The target is DNA-directed RNA polymerase subunit Rpo5.

Target sequence: MTKKFDVLTHDLVPNHILLTEEETQELLKRYSITRGQLPKIKSSDVVVKQIGAKPGDVLKIIRRSLTAGKAVAYRLVID

Starting antibody Fv, numbered sequentially along each chain: VH: QVQLQQSGAELVKPGASVKLSCKASGYTFTSYEYNWVRQRPEQGLEWIGWIYARNGQTQYNEKFKGKATLTTDTSSSTAYMQLSRLTSEDSAVYFCARESAVSGFAYWGQGTLVTVSA VL: DIVMTQSPATLSVTPGDRVSLSCRASQSIDDDLHWYQQKSHESPRLLIKYASELVSGIPSRFSGSGSGSDFTLSINSVEPEDVGVYYCQNDYDDADTFGAGTKLELK

Here is the predicted structure of the unmutated complex.
């Protein structure tokens, strides 16, 4: 593998998607969970600040890599 | 209300380039990925690629690398696709769509007809 | 790349028929499969997400089933307004690939 492949294997910055309330409710219904059961992310997190997310918002985080492909996580923003 | 409004039809000559637009409204533009889909006359849907508006990161269908270039302008809440070195095979309707965070393409633009005519 | 294969290519039906449309993935994609309807001169419309979840506002005569690599869209009793092309879409990887579509038409 070359230097180009090494660059491509660096972690891509995950895409953080701010869910609407309707999308949040669809997520919670799909997994039969409550908002409070989601894993958490602090409102002080640099990315949370950059996208303007507030406590109570839910983020979809998409991480893409050569080896693992697409991995999706959800986080509840808290103080 | 989430809306995607696409630019009007294009009539262009072979070898030219065209830049199509997809203006988003009703939500925070930078928080989403925008997809482009080609449909040639009487053909199926072909995924072209997506762009994440916050950082400009893209993923392309290999078939369209070198043909399509995706960009965004956050100040106008607009996603763009430039198609280069046009041939008659590029004559098609081009859709933009927003991938929902929880579901497939829940929101579609109305499509832009591109006609490449010698 | 994951290849999505739809069959049949065309299905001619009479109103009231129960129909099933097939979509097969070249590898397992769990339930990351969406179905779309496209009527003549319109944009595609999302019908079913995650193989079986009916989108709000879609008539209950539509249903989806399957997981892994074999998926089915069913219309319990076809209506004349159901004429159009139906596409499945892989959402398992970054490629977001579509099947070639099944055209539903009236006899």
């Amino acid at each position: 593998m070359t230097k180009k492949f090494d660059v491509l294997t660096h972690d891509l910055v995950p895409n953080h998607i701010l869910l609407t309330e309707e999308e949040t409710q669809e997520l919670l219904k799909r997994y039969s969970i409550t908002r409070g059961q989601l894993p958490k992310i602090k409102s002080s997190d640099v990315v949370v600040k950059q996208i303007g997310a507030k406590p109570g918002d839910v983020l979809k985080i998409i991480r893409r890599s050569l080896t693992a492909g697409k991995a999706v996580a959800y986080r509840l923003v808290i103080d | 209300q989430v809306q995607l409004q696409q630019s009007g039809a294009e009539l262009v000559k072979p070898g030219a380039s065209v830049k199509l637009s997809c203006k988003a409204s009703g939500y925070t533009f930078t928080s989403y990925e925008y997809n482009w889909v080609r449909q040639r006359p009487e053909q199926g849907l072909e995924w072209i690629g997506w762009i994440y508006a916050r950082n400009g990161q893209t993923q392309y269908n290999e078939k369209f690398k070198g043909k399509a270039t995706l960009t965004t302008d956050t100040s106008s809440s607009t996603a763009y696709m430039q198609l280069s070195r046009l041939t008659s095979e590029d004559s098609a309707v081009y859709f933009c769509a927003r991938e929902s965070a929880v579901s497939g393409f829940a929101y579609w633009g109305q499509g832009t007809l591109v006609t490449v005519s010698a | 790349d994951i290849v999505m294969t739809q069959s049949p290519a065309t299905l001619s039906v009479t109103p009231g028929d129960r129909v099933s449309l097939s979509c097969r993935a070249s590898q397992s994609i769990d339930d990351d499969l969406h179905w779309y309807q496209q009527k003549s001169h319109e944009s595609p419309r999302l019908l079913i997400k995650y193989a079986s979840e009916l989108v709000s506002g879609i008539p209950s005569r539509f249903s989806g089933s399957g997981s892994g690599s074999d998926f089915t869209l069913s219309i319990n009793s076809v209506e004349p307004e159901d004429v159009g092309v139906y596409y499945c879409q892989n959402d398992y990887d970054d490629a977001d690939t579509f099947g070639a579509g099944t055209k539903l038409e009236l006899k």

All structures and binding effects here are computed predictions, untested by experiment.

Q: How does the starting design fare with heavy S to F at position 31, Y to L at 52 and N to M at 55?

A: It ranks worse, and no reliable pose emerges. Originally, heavy S31 in CDR-H1 packs against target L18, while CDR-H2's Y52 rests on target N15 and hydrogen-bonds to the H16 backbone. Heavy N55 only grazes the target. Leucine's side chain cannot hydrogen-bond, which may matter, but the mutations cannot be separated.

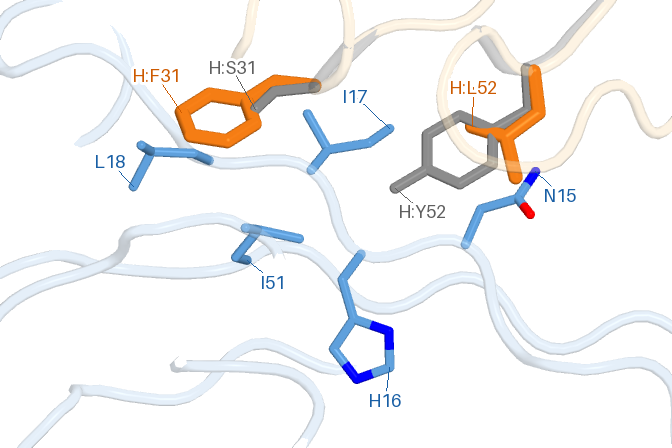
Heavy S31F and Y52L overlaid on the earlier pose near target N15 to L18, with old side chains gray, new ones orange and target residues blue. In every panel, a dashed line is a polar contact in that particular model; some don't hold up in repeat predictions, and the text doesn't count them.

Q: What about heavy Y to G at position 32 and V to I at 102, with light D to S at 31 and Y to W at 92?

A: The rank is essentially unchanged, so the starting design stays. Heavy G32 gives up contacts with target I17 and L18, and light S31 loses a salt bridge to target R30. Heavy I102 in CDR-H3 trades target L27 for E23 and E26, while light W92 reaches target A68 and G69. Gains may offset losses.

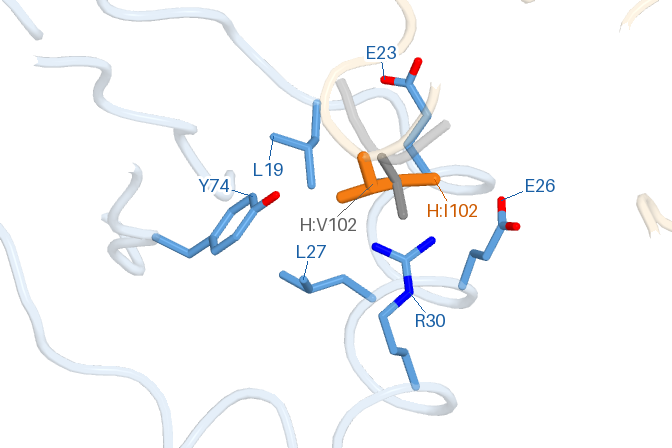
Heavy V102I beside target E23, E26 and L27.

Q: What follows from heavy E to S at position 33, R to S at 54 and A to D at 101?

A: The variant is inferior by the score and has no dependable pose. Heavy E33 originally bonds to target N15 and R64, and heavy R54 to the target P14 backbone. Heavy A101 packs against target L19, a greasy spot near acidic E23 that plausibly suits aspartate poorly.

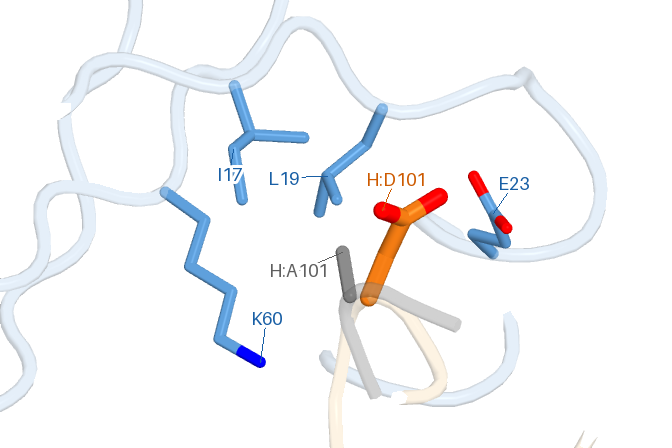
Heavy A101D among target I17, L19, E23 and K60.

Q: Does heavy S to L at position 100, with light D to N at 96, alter the ranking?

A: The score is about level, and neither is kept. Leucine turns CDR-H3's faint contact with target E23 into packing, without evident benefit. Light position 96 makes no lasting contact either way.

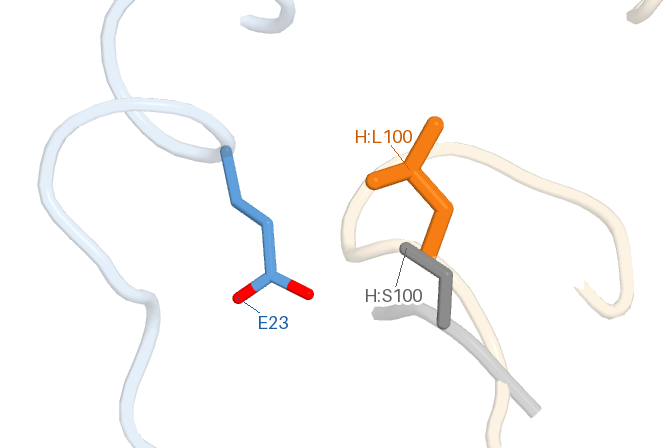
Heavy S100L beside target E23.

Q: How do heavy Y to E at position 52 and light D to G at 94 fare?

A: They are predicted to diminish binding, and the pose is uncertain. Glutamate removes the ring lying on target N15, while glycine in CDR-L3 removes the carboxylate paired with target R64. Either loss could be responsible.

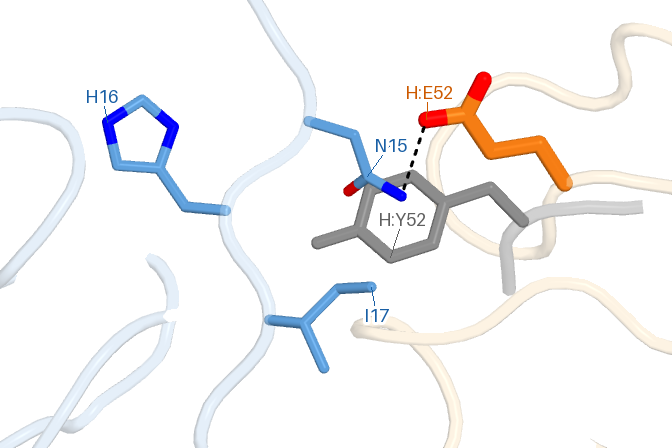
Heavy Y52E near target N15, H16 and I17.

Q: What comes of heavy E to Q at position 33 and Y to A at 107, with light D to Y at 91?

A: This ranks far better and becomes the running best. The pose shifts: heavy Q33 leaves target N15 and R64 to pack on I17, joined by heavy W50 and Y52, while heavy Y32 lets go. A neutral amide probably suits that hydrophobic strand residue better than a charge does. Light Y91 swaps a salt bridge to target K70 for a hydrogen bond to K60. Heavy position 107 has no stable contact before or after.

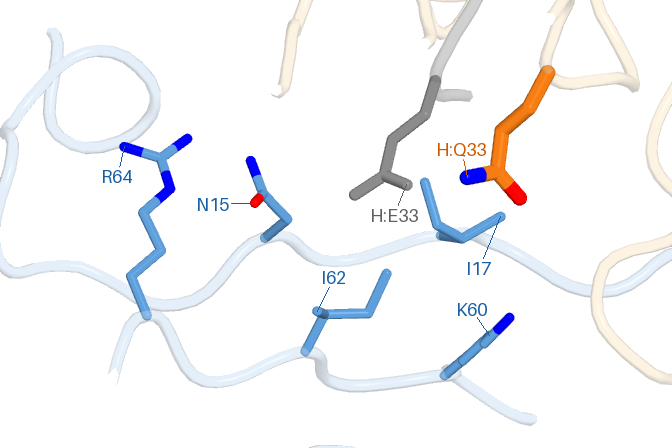
Heavy E33Q with target N15, I17 and R64.

Q: What happens with heavy Q to D at position 57 and A to D at 106?

A: The pair is superior by the score and joins the running best. In CDR-H2, the shorter D57 keeps a hydrogen bond to target N15 but drops its packing there and its bond to the H16 backbone. Heavy R54 gains packing on target L18 and I51, while heavy D106 makes no lasting contact. These changes do not clearly explain the gain.

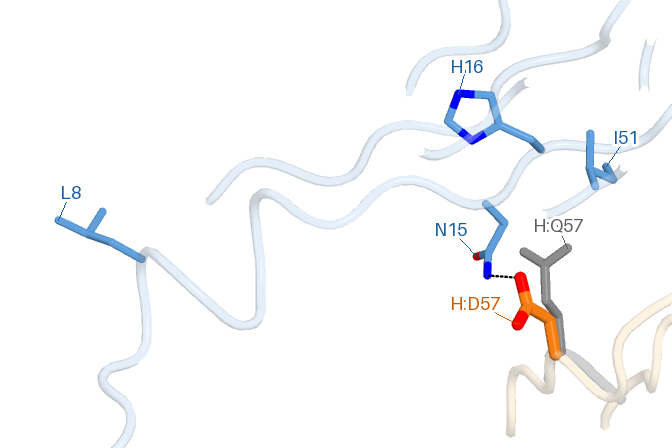
Heavy Q57D near target N15 and H16.

Q: What is the effect of reverting heavy A to Y at position 107 and light Y to D at 91?

A: The rank holds roughly steady, so the running best stays. Heavy position 107 remains uninvolved, and light position 91 goes from brushing target K60 to brushing K70. Since undoing both costs little, heavy Q33 probably drives the gain from the round that introduced them.

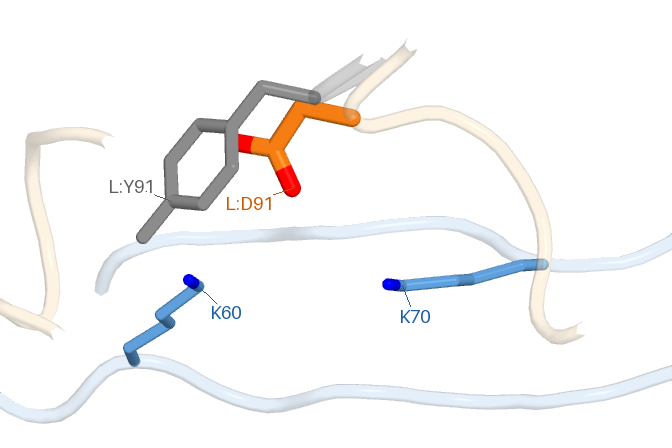
Light Y91D near target K60 and K70.

Q: How does CDR-H3 take heavy V to P at position 102 and S to M at 103?

A: The design ranks worse. Heavy V102 nestles among target L19, E23, E26, L27 and Y74, and its backbone hydrogen-bonds to R30. Proline, which constrains the backbone, retains only E23. Methionine replaces serine's hydrogen bond to target E26 with packing. Both changes plausibly loosen the fit against this helix.

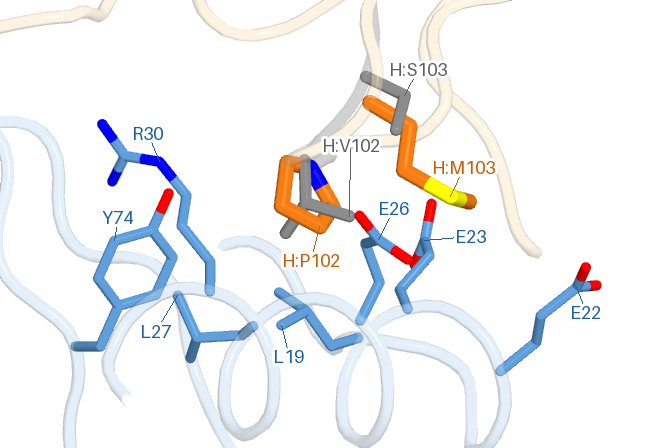
Heavy V102P and S103M by target E23, E26, L27 and R30.

Q: What results from heavy R to I at position 54 and N to I at 55, with light D to E at 93?

A: They are predicted to diminish binding greatly. Both isoleucines touch target I51, but heavy R54's packing on target L18 and hydrogen bond to the I51 backbone disappear. Light E93 moves from target K70 to A71 and V72. Arginine's reach and polar tip may matter more than added hydrophobicity.

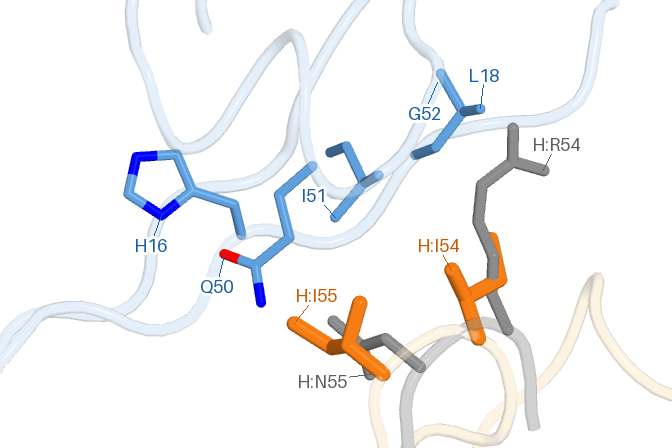
Heavy R54I and N55I near target L18 and I51.

Q: Where do heavy D to Y at position 57 and V to L at 102 leave the design?

A: It is far inferior by the score. Heavy Y57 extends to target L8 and T9, and heavy L102 keeps valine's packing partners while its backbone bond moves from target R30 to E23. The pose shifts, separating heavy R54 from target L18 and heavy S103 from target E26. The added bulk may displace useful contacts.

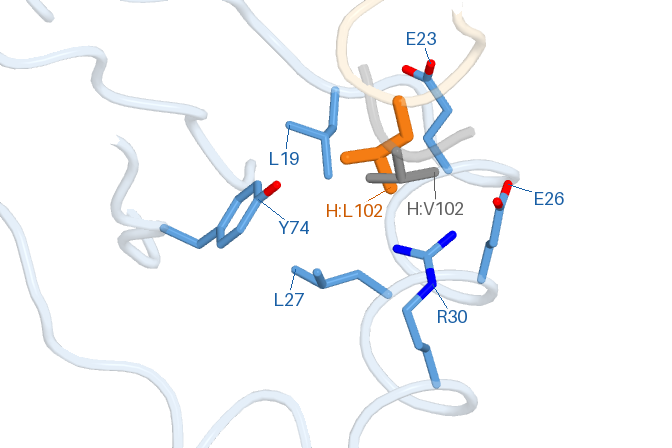
Heavy V102L among target L19, E23, E26, L27 and Y74.

Q: How about heavy W to F at position 50 and light Y to G at 50?

A: The variant ranks far worse. Heavy F50 still packs on target N15 and adds I62, but nearby heavy D57 and Q59 lose their holds on target N15 and R64. In CDR-L2, glycine removes the ring against target R30. Aromatic rings pack well against arginine, so that loss probably contributes.

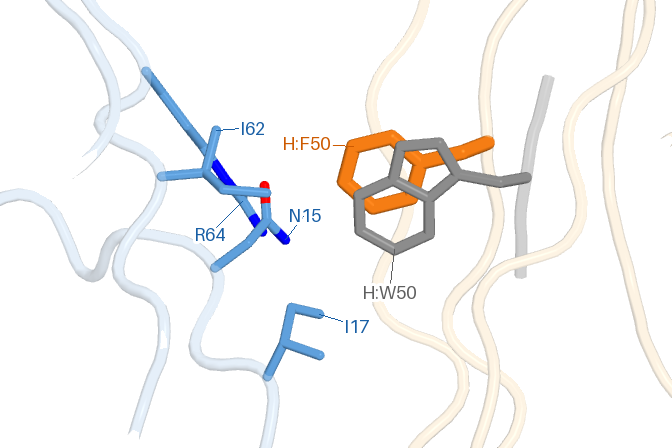
Heavy W50F near target N15, I62 and R64.

Q: What do heavy Q to E at position 33, A to P at 53, D to Q at 57 and S to L at 100 do?

A: Together they are predicted to diminish binding sharply, and no trustworthy pose forms. The mutations put a charge back at the position facing target I17, undo heavy D57 and remove heavy S100's hydroxyl, which bonds to target E23. Proline may also distort CDR-H2, though heavy A53 has no stable contact. Blame cannot be assigned individually.

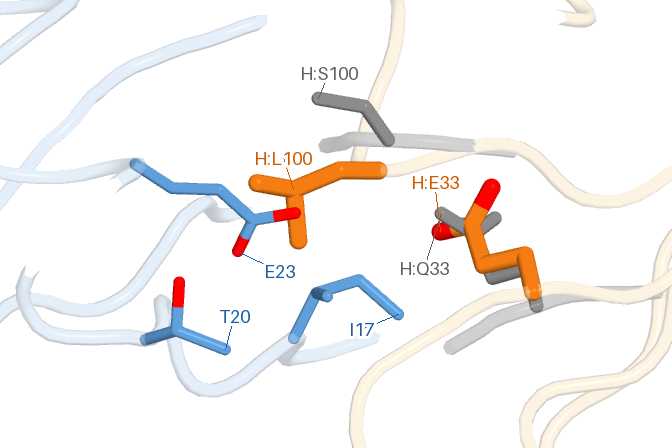
Heavy S100L and Q33E overlaid on the earlier pose near target I17, T20 and E23.

Q: What is the outcome of heavy Y to S at position 32, Y to G at 52, R to D at 54 and D to A at 57?

A: The result is far inferior by the score, with an unresolved pose. Heavy Y32 is marginal, but the others hold the target: Y52 at I17 and the L18 backbone, R54 at L18 and I51, and D57 at N15. Shrinking them all likely strips CDR-H2 of its grip.

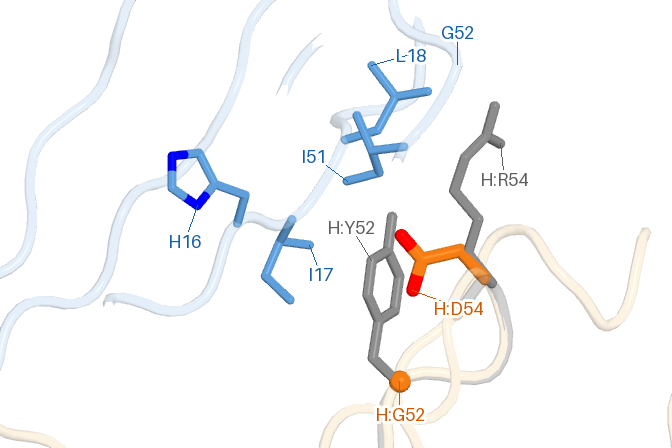
Heavy R54D and Y52G overlaid on the earlier pose near target I17, L18 and I51.

Q: How do heavy S to N at position 31 and light Y to D at 91, D to E at 94 and A to P at 95 compare?

A: They are predicted to boost binding, and all enter the running best. Light D91 forms a salt bridge and backbone hydrogen bond with target K70. Light E94 leaves target I62 to pair with R64 and pack on K70, perhaps thanks to its extra length. Heavy N31 settles on target T20, while light P95 makes no lasting contact. Light D91 brought no gain in its earlier round, so it may need these partners.

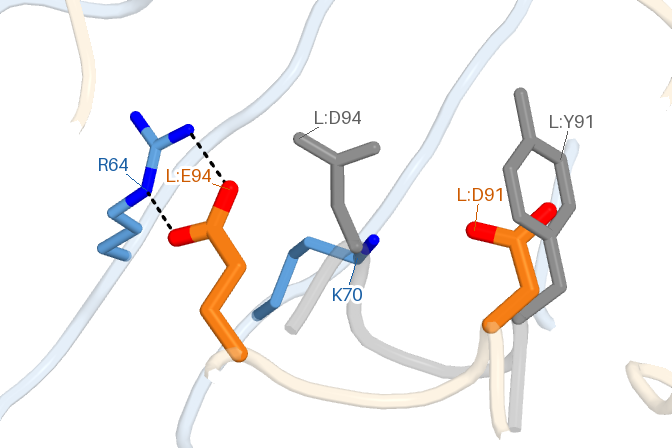
Light D94E and Y91D near target R64 and K70, with the old binder overlaid on the new pose.

Q: What about heavy R to L at position 54 and D to Q at 57, with light D to L at 93?

A: This ranks worse and is not kept. Heavy L54 preserves packing on target L18 and I51, and heavy Q57 adds contacts with target N15 and H16. Light L93 packs on target G69 and K70 but loses the hydrogen bond to the K70 backbone, and heavy S103 releases target E26. Lost polar bonds may outweigh the additions.

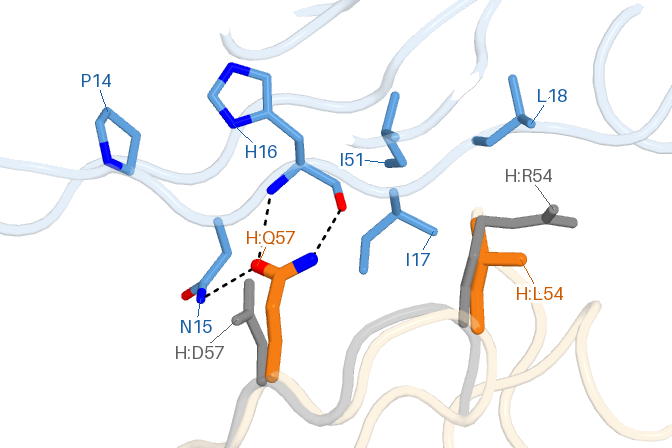
Heavy D57Q and R54L near target N15, H16, L18 and I51.

The overall best, which ranks far better than the start and has a confidently predicted interface, is: VH: QVQLQQSGAELVKPGASVKLSCKASGYTFTNYQYNWVRQRPEQGLEWIGWIYARNGDTQYNEKFKGKATLTTDTSSSTAYMQLSRLTSEDSAVYFCARESAVSGFDAWGQGTLVTVSA VL: DIVMTQSPATLSVTPGDRVSLSCRASQSIDDDLHWYQQKSHESPRLLIKYASELVSGIPSRFSGSGSGSDFTLSINSVEPEDVGVYYCQNDYDEPDTFGAGTKLELK

It differs from the start by heavy N31, Q33, D57, D106 and A107, and light E94 and P95.

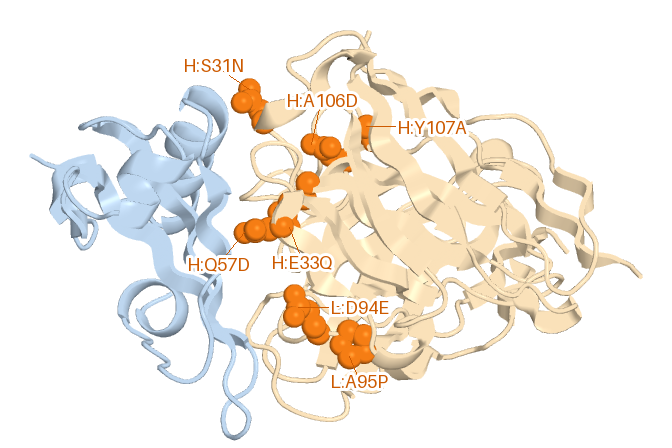
The final complex, with the target pale blue, the binder pale orange and side chains that differ from the start as orange spheres.

Along the target's N15 to L18 strand, the predictions favor neutral glutamine at heavy 33, aromatic heavy W50 and Y52, long heavy R54 reaching to target I51, and a short hydrogen-bonding aspartate at heavy 57. Against target L19 and the E23 to R30 helix, they favor compact heavy A101 and V102, with heavy S103 bonding to target E26. Light Y50 and E53 offer target R30 a ring and a charge, while light K49 pairs with target E26. Basic target R64 and K70 suit the acids at light 91, 93 and 94.

The predictions disfavor designs that put a charge against target I17 or L19, remove the interface aromatics, place proline at heavy 102 or bulk at heavy 57, or trade polar bonds for hydrophobic packing. Because mutations come in groups, each single-position preference remains an inference.